A binding site made of beta strands poses a mixed chemical problem: hydrophobic side chains need covering, while neighbouring charges and backbone groups need water or polar partners. Here the site belongs to acetolactate synthase, and the binder is a nanobody.

Target sequence: MERYLLDIKADDKPVLLERVLRVIRHRGFIIKQVAATQNHESHVASVEIIVDSDRPITFITNQIEKLWDVRTVDVTKIARDQLPNNNLQQKVCA

Starting nanobody: EVQLVESGGGLVKPGGSLRLSCAASGFPVRNYIMAWFRQAPGKEREFVSAIFPLGITLYVDSVKGRFTISRDNAKNSLYLQMNSLRAEDTAVYYCAAGKRKGRDILNLAYWGQGTLVTVSS

The two are predicted to dock like this:
């Protein structure tokens, strides 16, 4: 069972979140957390979703990307009990 | 200049509470994944908690129900409220920040220097 963060930017439409969640549920991914907000000035909706699944994440990202209100879908794989670290080195940007 | 500065560490008895703070400069915390890690003597650094830009939180199982991560976007700061502290929580606690980098890997590019928490009788 792998855990993923989905970071979705989309046009701010009333049914967007329902459509995204329906895709995820119908493909057997377990929704662990959902957060969503909108920027009233830009009319962009932002959605963060944590899912668990034994299936390739592309089963849902390919479908979510095809929704015509969706602008971008970014995926980050998360270790189940921790975030990746140390491979990224401690760096200070000047 | 990007900096993360932790504070609030100290000596506390088992069952006590501490609140750690992390003041960030050079970037807005609201747009970053913010996290706490800890490193006990002789052990590898381990994940404690994270908060994501829209407010999703994650915790390692050993701290769930006892620790609460939060942030204040106006003060550009990250917090960790630690309750019901145990000796096993003794460690140097680090604040870290990053954004998604690459398709599948989270990049925590910025780290603080750490603040020591000692839980002892």
């Amino acid at each position: 069972m792998e855990r993923y963060l989905l970071d979705i930017k989309a046009d701010d439409k009333p049914v967007l979140l329902e459509r995204v969640l329906r895709v995820i549920r119908h493909r057997g991914f377990i929704i662990k957390q959902v957060a969503a907000t909108q920027n009233h000035e830009s009319h962009v909706a932002s959605v963060e979703i944590i899912v668990d699944s034994d299936r390739p994440i592309t089963f849902i990202t390919n479908q979510i990307e095809k929704l015509w209100d969706v602008r971008t879908v970014d995926v980050t794989k998360i270790a189940r009990d921790q975030l990746p670290n140390n491979n990224l080195q401690q760096k200070v940007c000047a | 200049e990007v900096q993360l500065v932790e504070s609030g560490g100290g000596l506390v008895k088992p069952g006590g509470s501490l609140r750690l703070s992390c003041a960030a400069s050079g970037f807005p915390v609201r747009n970053y994944i913010m996290a706490w890690f800890r490193q006990a003597p002789g052990k590898e650094r381990e994940f404690v908690s994270a908060i994501f830009p829209l407010g999703i939180t994650l915790y390692v199982d050993s701290v769930k129900g006892r620790f609460t991560i939060s942030r204040d976007n106006a003060k550009n700061s990250l917090y960790l409220q630690m309750n019901s502290l145990r000796a096993e929580d003794t460690a140097v606690y680090y604040c870290a920040a990053g954004k998604r980098k690459g398709r599948d890997i989270l990049n925590l590019a910025y780290w603080g220097q750490g603040t020591l928490v000692t839980v002892s009788s």

All structures and changes in binding are computed, not measured. Numbering is sequential along each chain, with no antibody scheme. Every mutation is in the binder, and each step modifies the template, the best design so far.

Problem: I56 in CDR2 touches target Q33, V34, A35, E48 and I50. In CDR3, R100 touches target D74, and K99 has no steady partner. What happens with I56L, K99T and R100S?

Solution: Predicted binding increases greatly, and this becomes the template. The pose shifts: L56 keeps the same neighbours, S100 hydrogen-bonds to target D7 and T76, F52 reaches target I78, and K101 forms a salt bridge with target D74. Better fit and new polar contacts may both contribute.

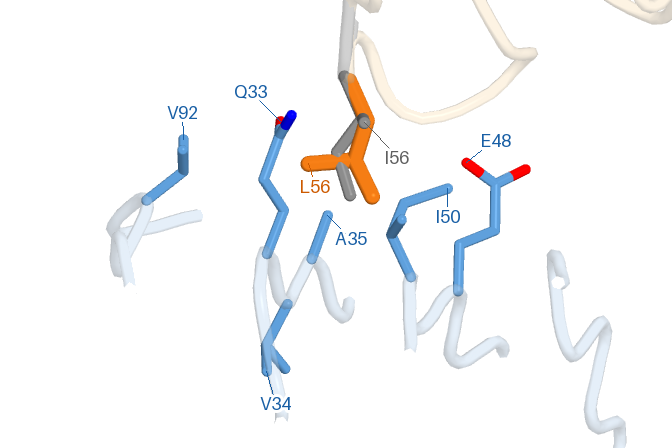
I56L beside target Q33, A35 and I50, with the old side chain gray, the new orange and the target blue. Here and below, any dashes link polar atoms that lie close in one sampled model; the discussion ignores those that don't recur across predictions.

Problem: L54 lies across target A35 to T37 and S46 to E48, L56 covers the adjoining patch, and D104 grazes target T76 and K77. How does a variant with L54N, L56H and D104Q compare?

Solution: It is predicted to fall far below the template. No reliable pose emerges, plausibly because two packing leucines become polar.

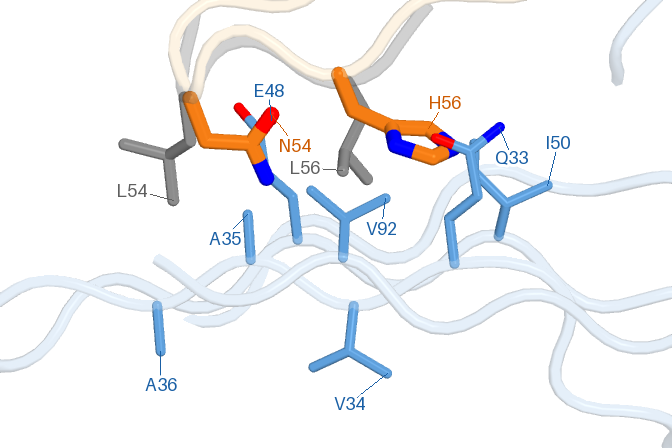
L54N and L56H overlaid on the template's pose, near target A35, E48 and I50.

Problem: L58 rests against target R3, I50 and I78, while G102 has no stable contact. Is the variant with L58N and G102V better, worse or the same?

Solution: Better, by prediction, and it becomes the template. In a shifted pose, N58 hydrogen-bonds to target R3 and still touches I78, while the V102 backbone bonds to target T76. An amide may suit the nearby arginine, and valine may stiffen the loop.

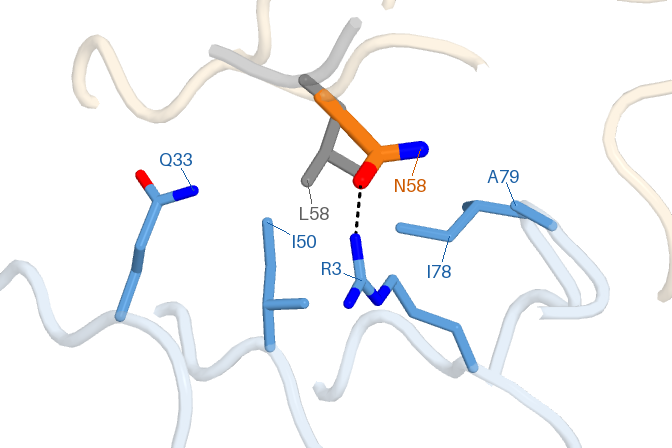
L58N beside target R3, I50 and I78.

Problem: F52 covers target L5, I50 and I78, L56 meets target A35 and I50, and R103 pairs backbones with target K77. What is the net effect of F52H, L56Y and R103N?

Solution: A large predicted loss, with no dependable pose. Histidine may be too polar for this hydrophobic cluster, or tyrosine too bulky.

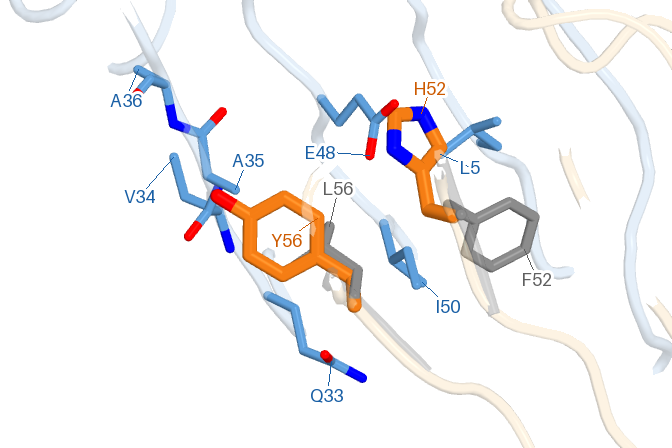
F52H and L56Y overlaid on the template's pose, near target L5, A35 and I50.

Problem: L56 spans two target strands, K101 now only brushes target D74, and R103 pairs with target K77. What follows from L56I, K101R and R103S?

Solution: Predicted binding decreases. S103 preserves the backbone pairing, R101 has no steady partner, and I56 misses target V34. Isoleucine branches nearer the backbone than leucine and may fit less well.

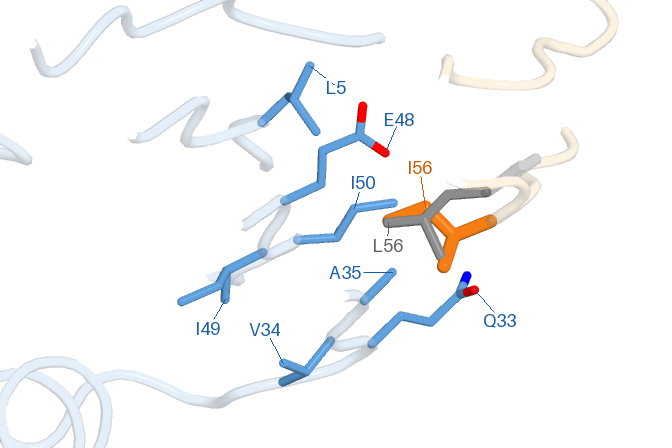
L56I beside target Q33, V34 and I50.

Problem: P53 touches target E48, L54 lies over target A36, V47 and their neighbours, and I105 contacts target K77 and I78. How do P53H, L54Q and I105L fare together?

Solution: They are expected to underperform the template badly. Q54 gains hydrogen bonds to target T37 and S46 but loses A36 and V47. H53 scarcely reaches target E48, while L105 retains its partners and adds target T76. The new bonds may not repay the cost of stripping water from glutamine.

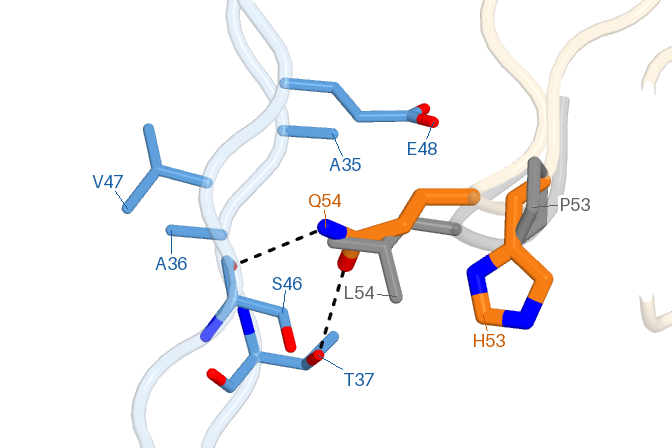
L54Q and P53H beside target T37, S46 and E48.

Problem: L56 covers the patch around target A35 and I50, and R103 pairs with target K77. Do L56S and R103D make binding better, worse or the same?

Solution: Worse, in the model. S56 trades its packing for a hydrogen bond to target E48, which P53 stops touching. D103 keeps the pairing, so lost hydrophobic cover is a likely cause, though the charge reversal could contribute.

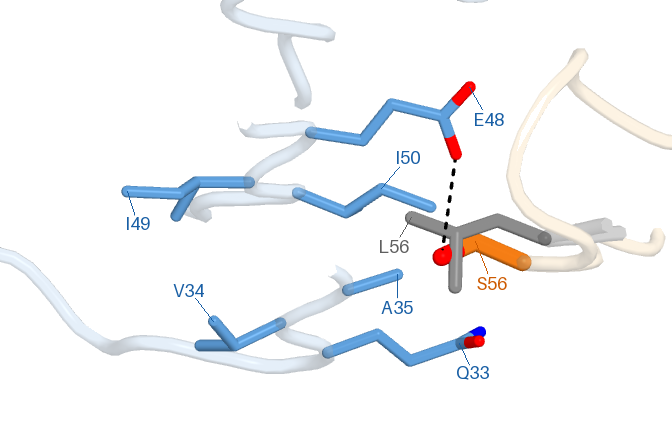
L56S beside target A35, E48 and I50.

Problem: I33 in CDR1 grazes target L5 and T76. N58 bonds to target R3, I105 pairs with target K77, and both touch target I78. What is the net effect of I33L, N58I and I105R?

Solution: A large computed loss. No trustworthy pose remains to explain it, but removing the amide or placing a charge against target I78 could be costly.

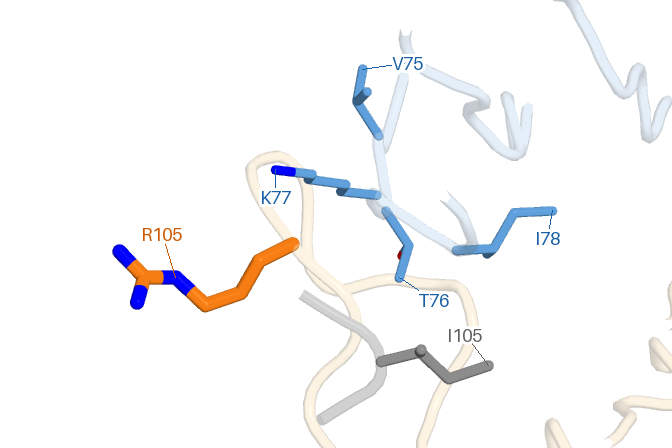
I105R overlaid on the template's pose, near target K77 and I78.

Problem: P53 leans on target E48, and S100 bonds to target D7 and T76. What happens with P53V and S100I?

Solution: Predicted binding stays about level, and the template stands. I100 touches target D7 without either hydrogen bond. A V53 backbone bond to target E48 and D104 packing against target K77 may compensate.

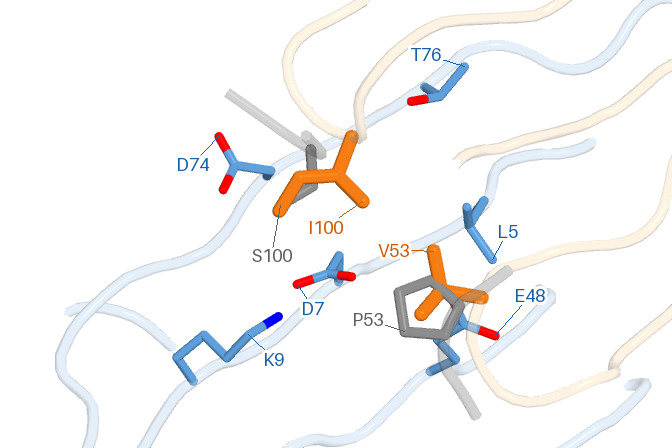
S100I and P53V beside target D7, E48 and T76.

Problem: P53 and L56 both touch target E48, and L56 also reaches target V34. How does a variant with P53L and L56I compare?

Solution: It is predicted to underperform. L53 makes a backbone bond to target E48 and framework D61 meets target D81, but I56 again loses target V34. The repetition suggests a preference for leucine, although no step isolates it.

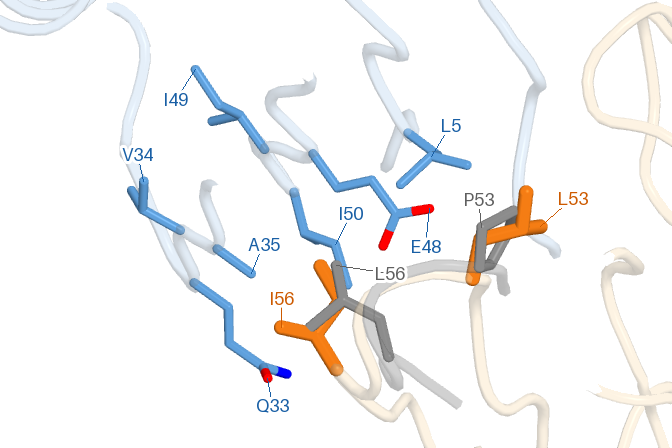
L56I and P53L beside target V34, E48 and I50.

Problem: S100 bonds to target D7 and T76, R103 pairs with target K77, and D104 skims that strand. Are S100R, R103S and D104N together better, worse or the same?

Solution: About the same, by prediction. R100 forms salt bridges with target D7 and D74, perhaps offset by repulsion from target K9. S103 and N104 behave like their predecessors.

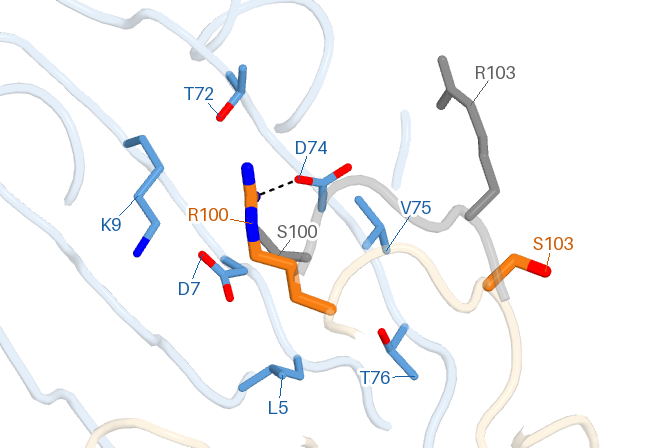
S100R and R103S with target D7, K9 and D74.

Problem: The S100 hydroxyl bonds to target D7, whereas N107 has no lasting contact. What is the net effect of S100P and N107D?

Solution: Essentially none is predicted. P100 still touches target D7 and bonds through its backbone to target T76, and D107 stays unengaged. The hydroxyl appears dispensable.

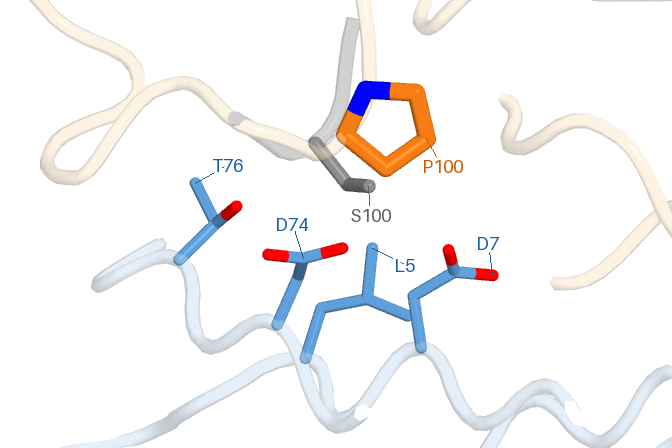
S100P beside target D7 and T76.

Problem: P53 sits against target E48, and the V102 backbone bonds to target T76. What do P53R and V102I do to binding?

Solution: Modelled binding barely moves. R53 bonds to target E48 through its backbone and forms a salt bridge with target D7, near the like-charged K9. I102 adds packing on target T76, S100 switches its hydrogen bond from target D7 to D74, and L54 loses target A36. Gains and losses may cancel.

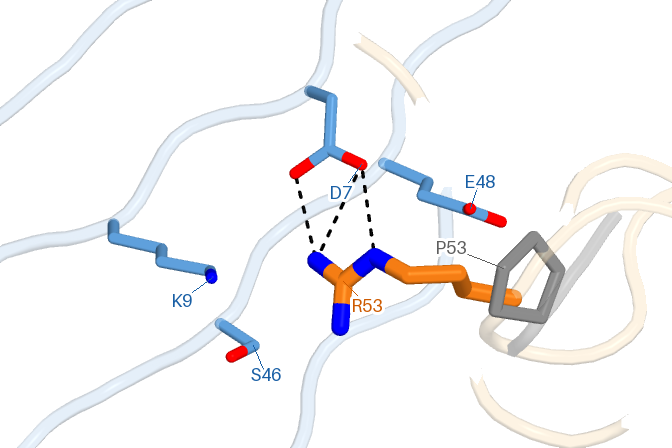
P53R beside target D7, K9 and E48.

Problem: N31 in CDR1 lacks a steady partner, and S100 engages target D7 and T76. How does a variant with N31D and S100P compare?

Solution: It is expected to roughly match the template. D31 stays free, P100 keeps both neighbours, and N58 gains a bond to the backbone of target A79. The important contacts apparently survive.

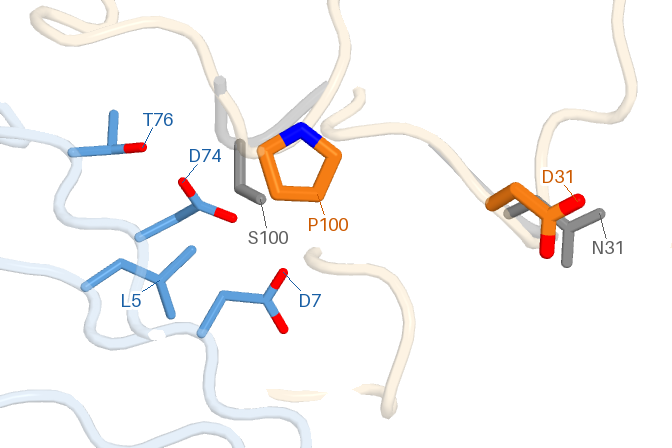
S100P and N31D with target D7 and T76.

Problem: The T57 and V102 backbones bond to target Q33 and T76 respectively, and N58 contacts target R3 and I78. Do T57S, N58G and V102Y leave binding better, worse or the same?

Solution: Far worse, by prediction. Both backbone bonds persist and L56 adds target I49, but G58 loses its partners. That loss, with glycine's flexibility, is a plausible cause, though the other mutations may share responsibility.

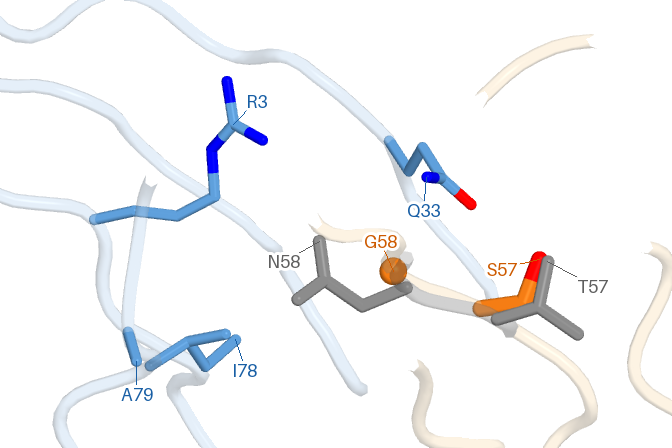
T57S and N58G beside target R3, Q33 and I78.

Problem: S100 bonds to target D7 and T76, and R103 pairs with target K77. What is the net effect of S100T and R103L?

Solution: Little computed change. The contacts persist, probably because threonine retains a hydroxyl and backbone pairing does not require arginine.

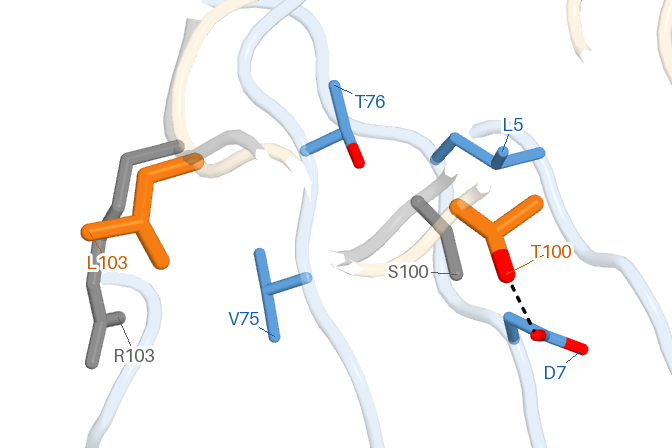
S100T and R103L with target D7 and T76.

Problem: S100 contacts target D7 and T76, while neither N31 nor L106 has a steady partner in the template. What happens with N31D, S100P and L106N?

Solution: Predicted binding stays about the same. P100 keeps both neighbours, and D31 and N106 remain unengaged, which likely explains the tolerance.

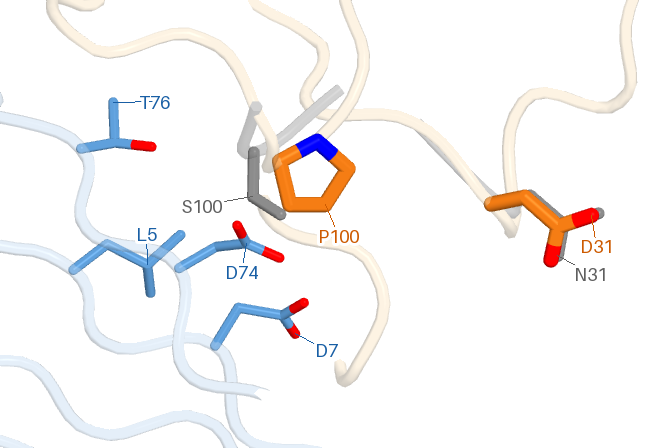
S100P and N31D with target L5, D7 and T76.

The best design overall comes from the third step. It carries I56L, L58N, K99T, R100S and G102V, and is predicted to bind far better than the start, with a confidently modelled interface.

Final nanobody: EVQLVESGGGLVKPGGSLRLSCAASGFPVRNYIMAWFRQAPGKEREFVSAIFPLGLTNYVDSVKGRFTISRDNAKNSLYLQMNSLRAEDTAVYYCAAGTSKVRDILNLAYWGQGTLVTVSS

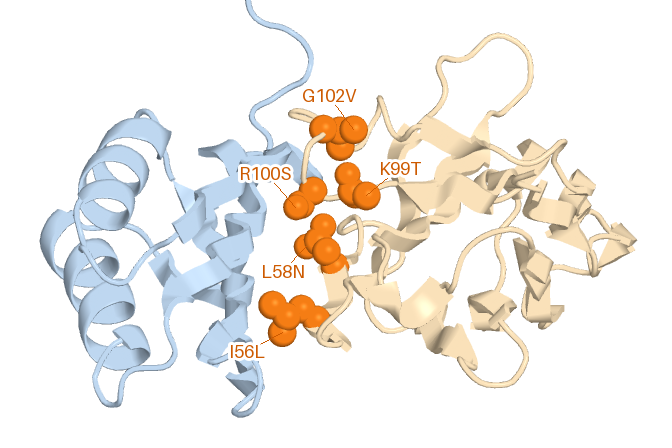
The final complex, with the target pale blue, the binder pale orange and the mutated side chains as orange spheres.

The predictions favor a hydrophobic CDR2 laid across the target's strands: F52 over target L5, I50 and I78, leucines at binder positions 54 and 56, and a polar N58 alongside to meet target R3. In CDR3 they favor backbone bonds to target T76 and K77, with hydrophobic I105 against target I78. Binder positions 53, 100 and 103 accept varied side chains, and added salt bridges there bring no clear predicted gain.

Because the mutations come in groups, these preferences remain inferences. The changes to avoid in the binder appear to be polar residues at 52, 54 or 56, isoleucine at 56, loss of the amide at 58, and arginine at 105.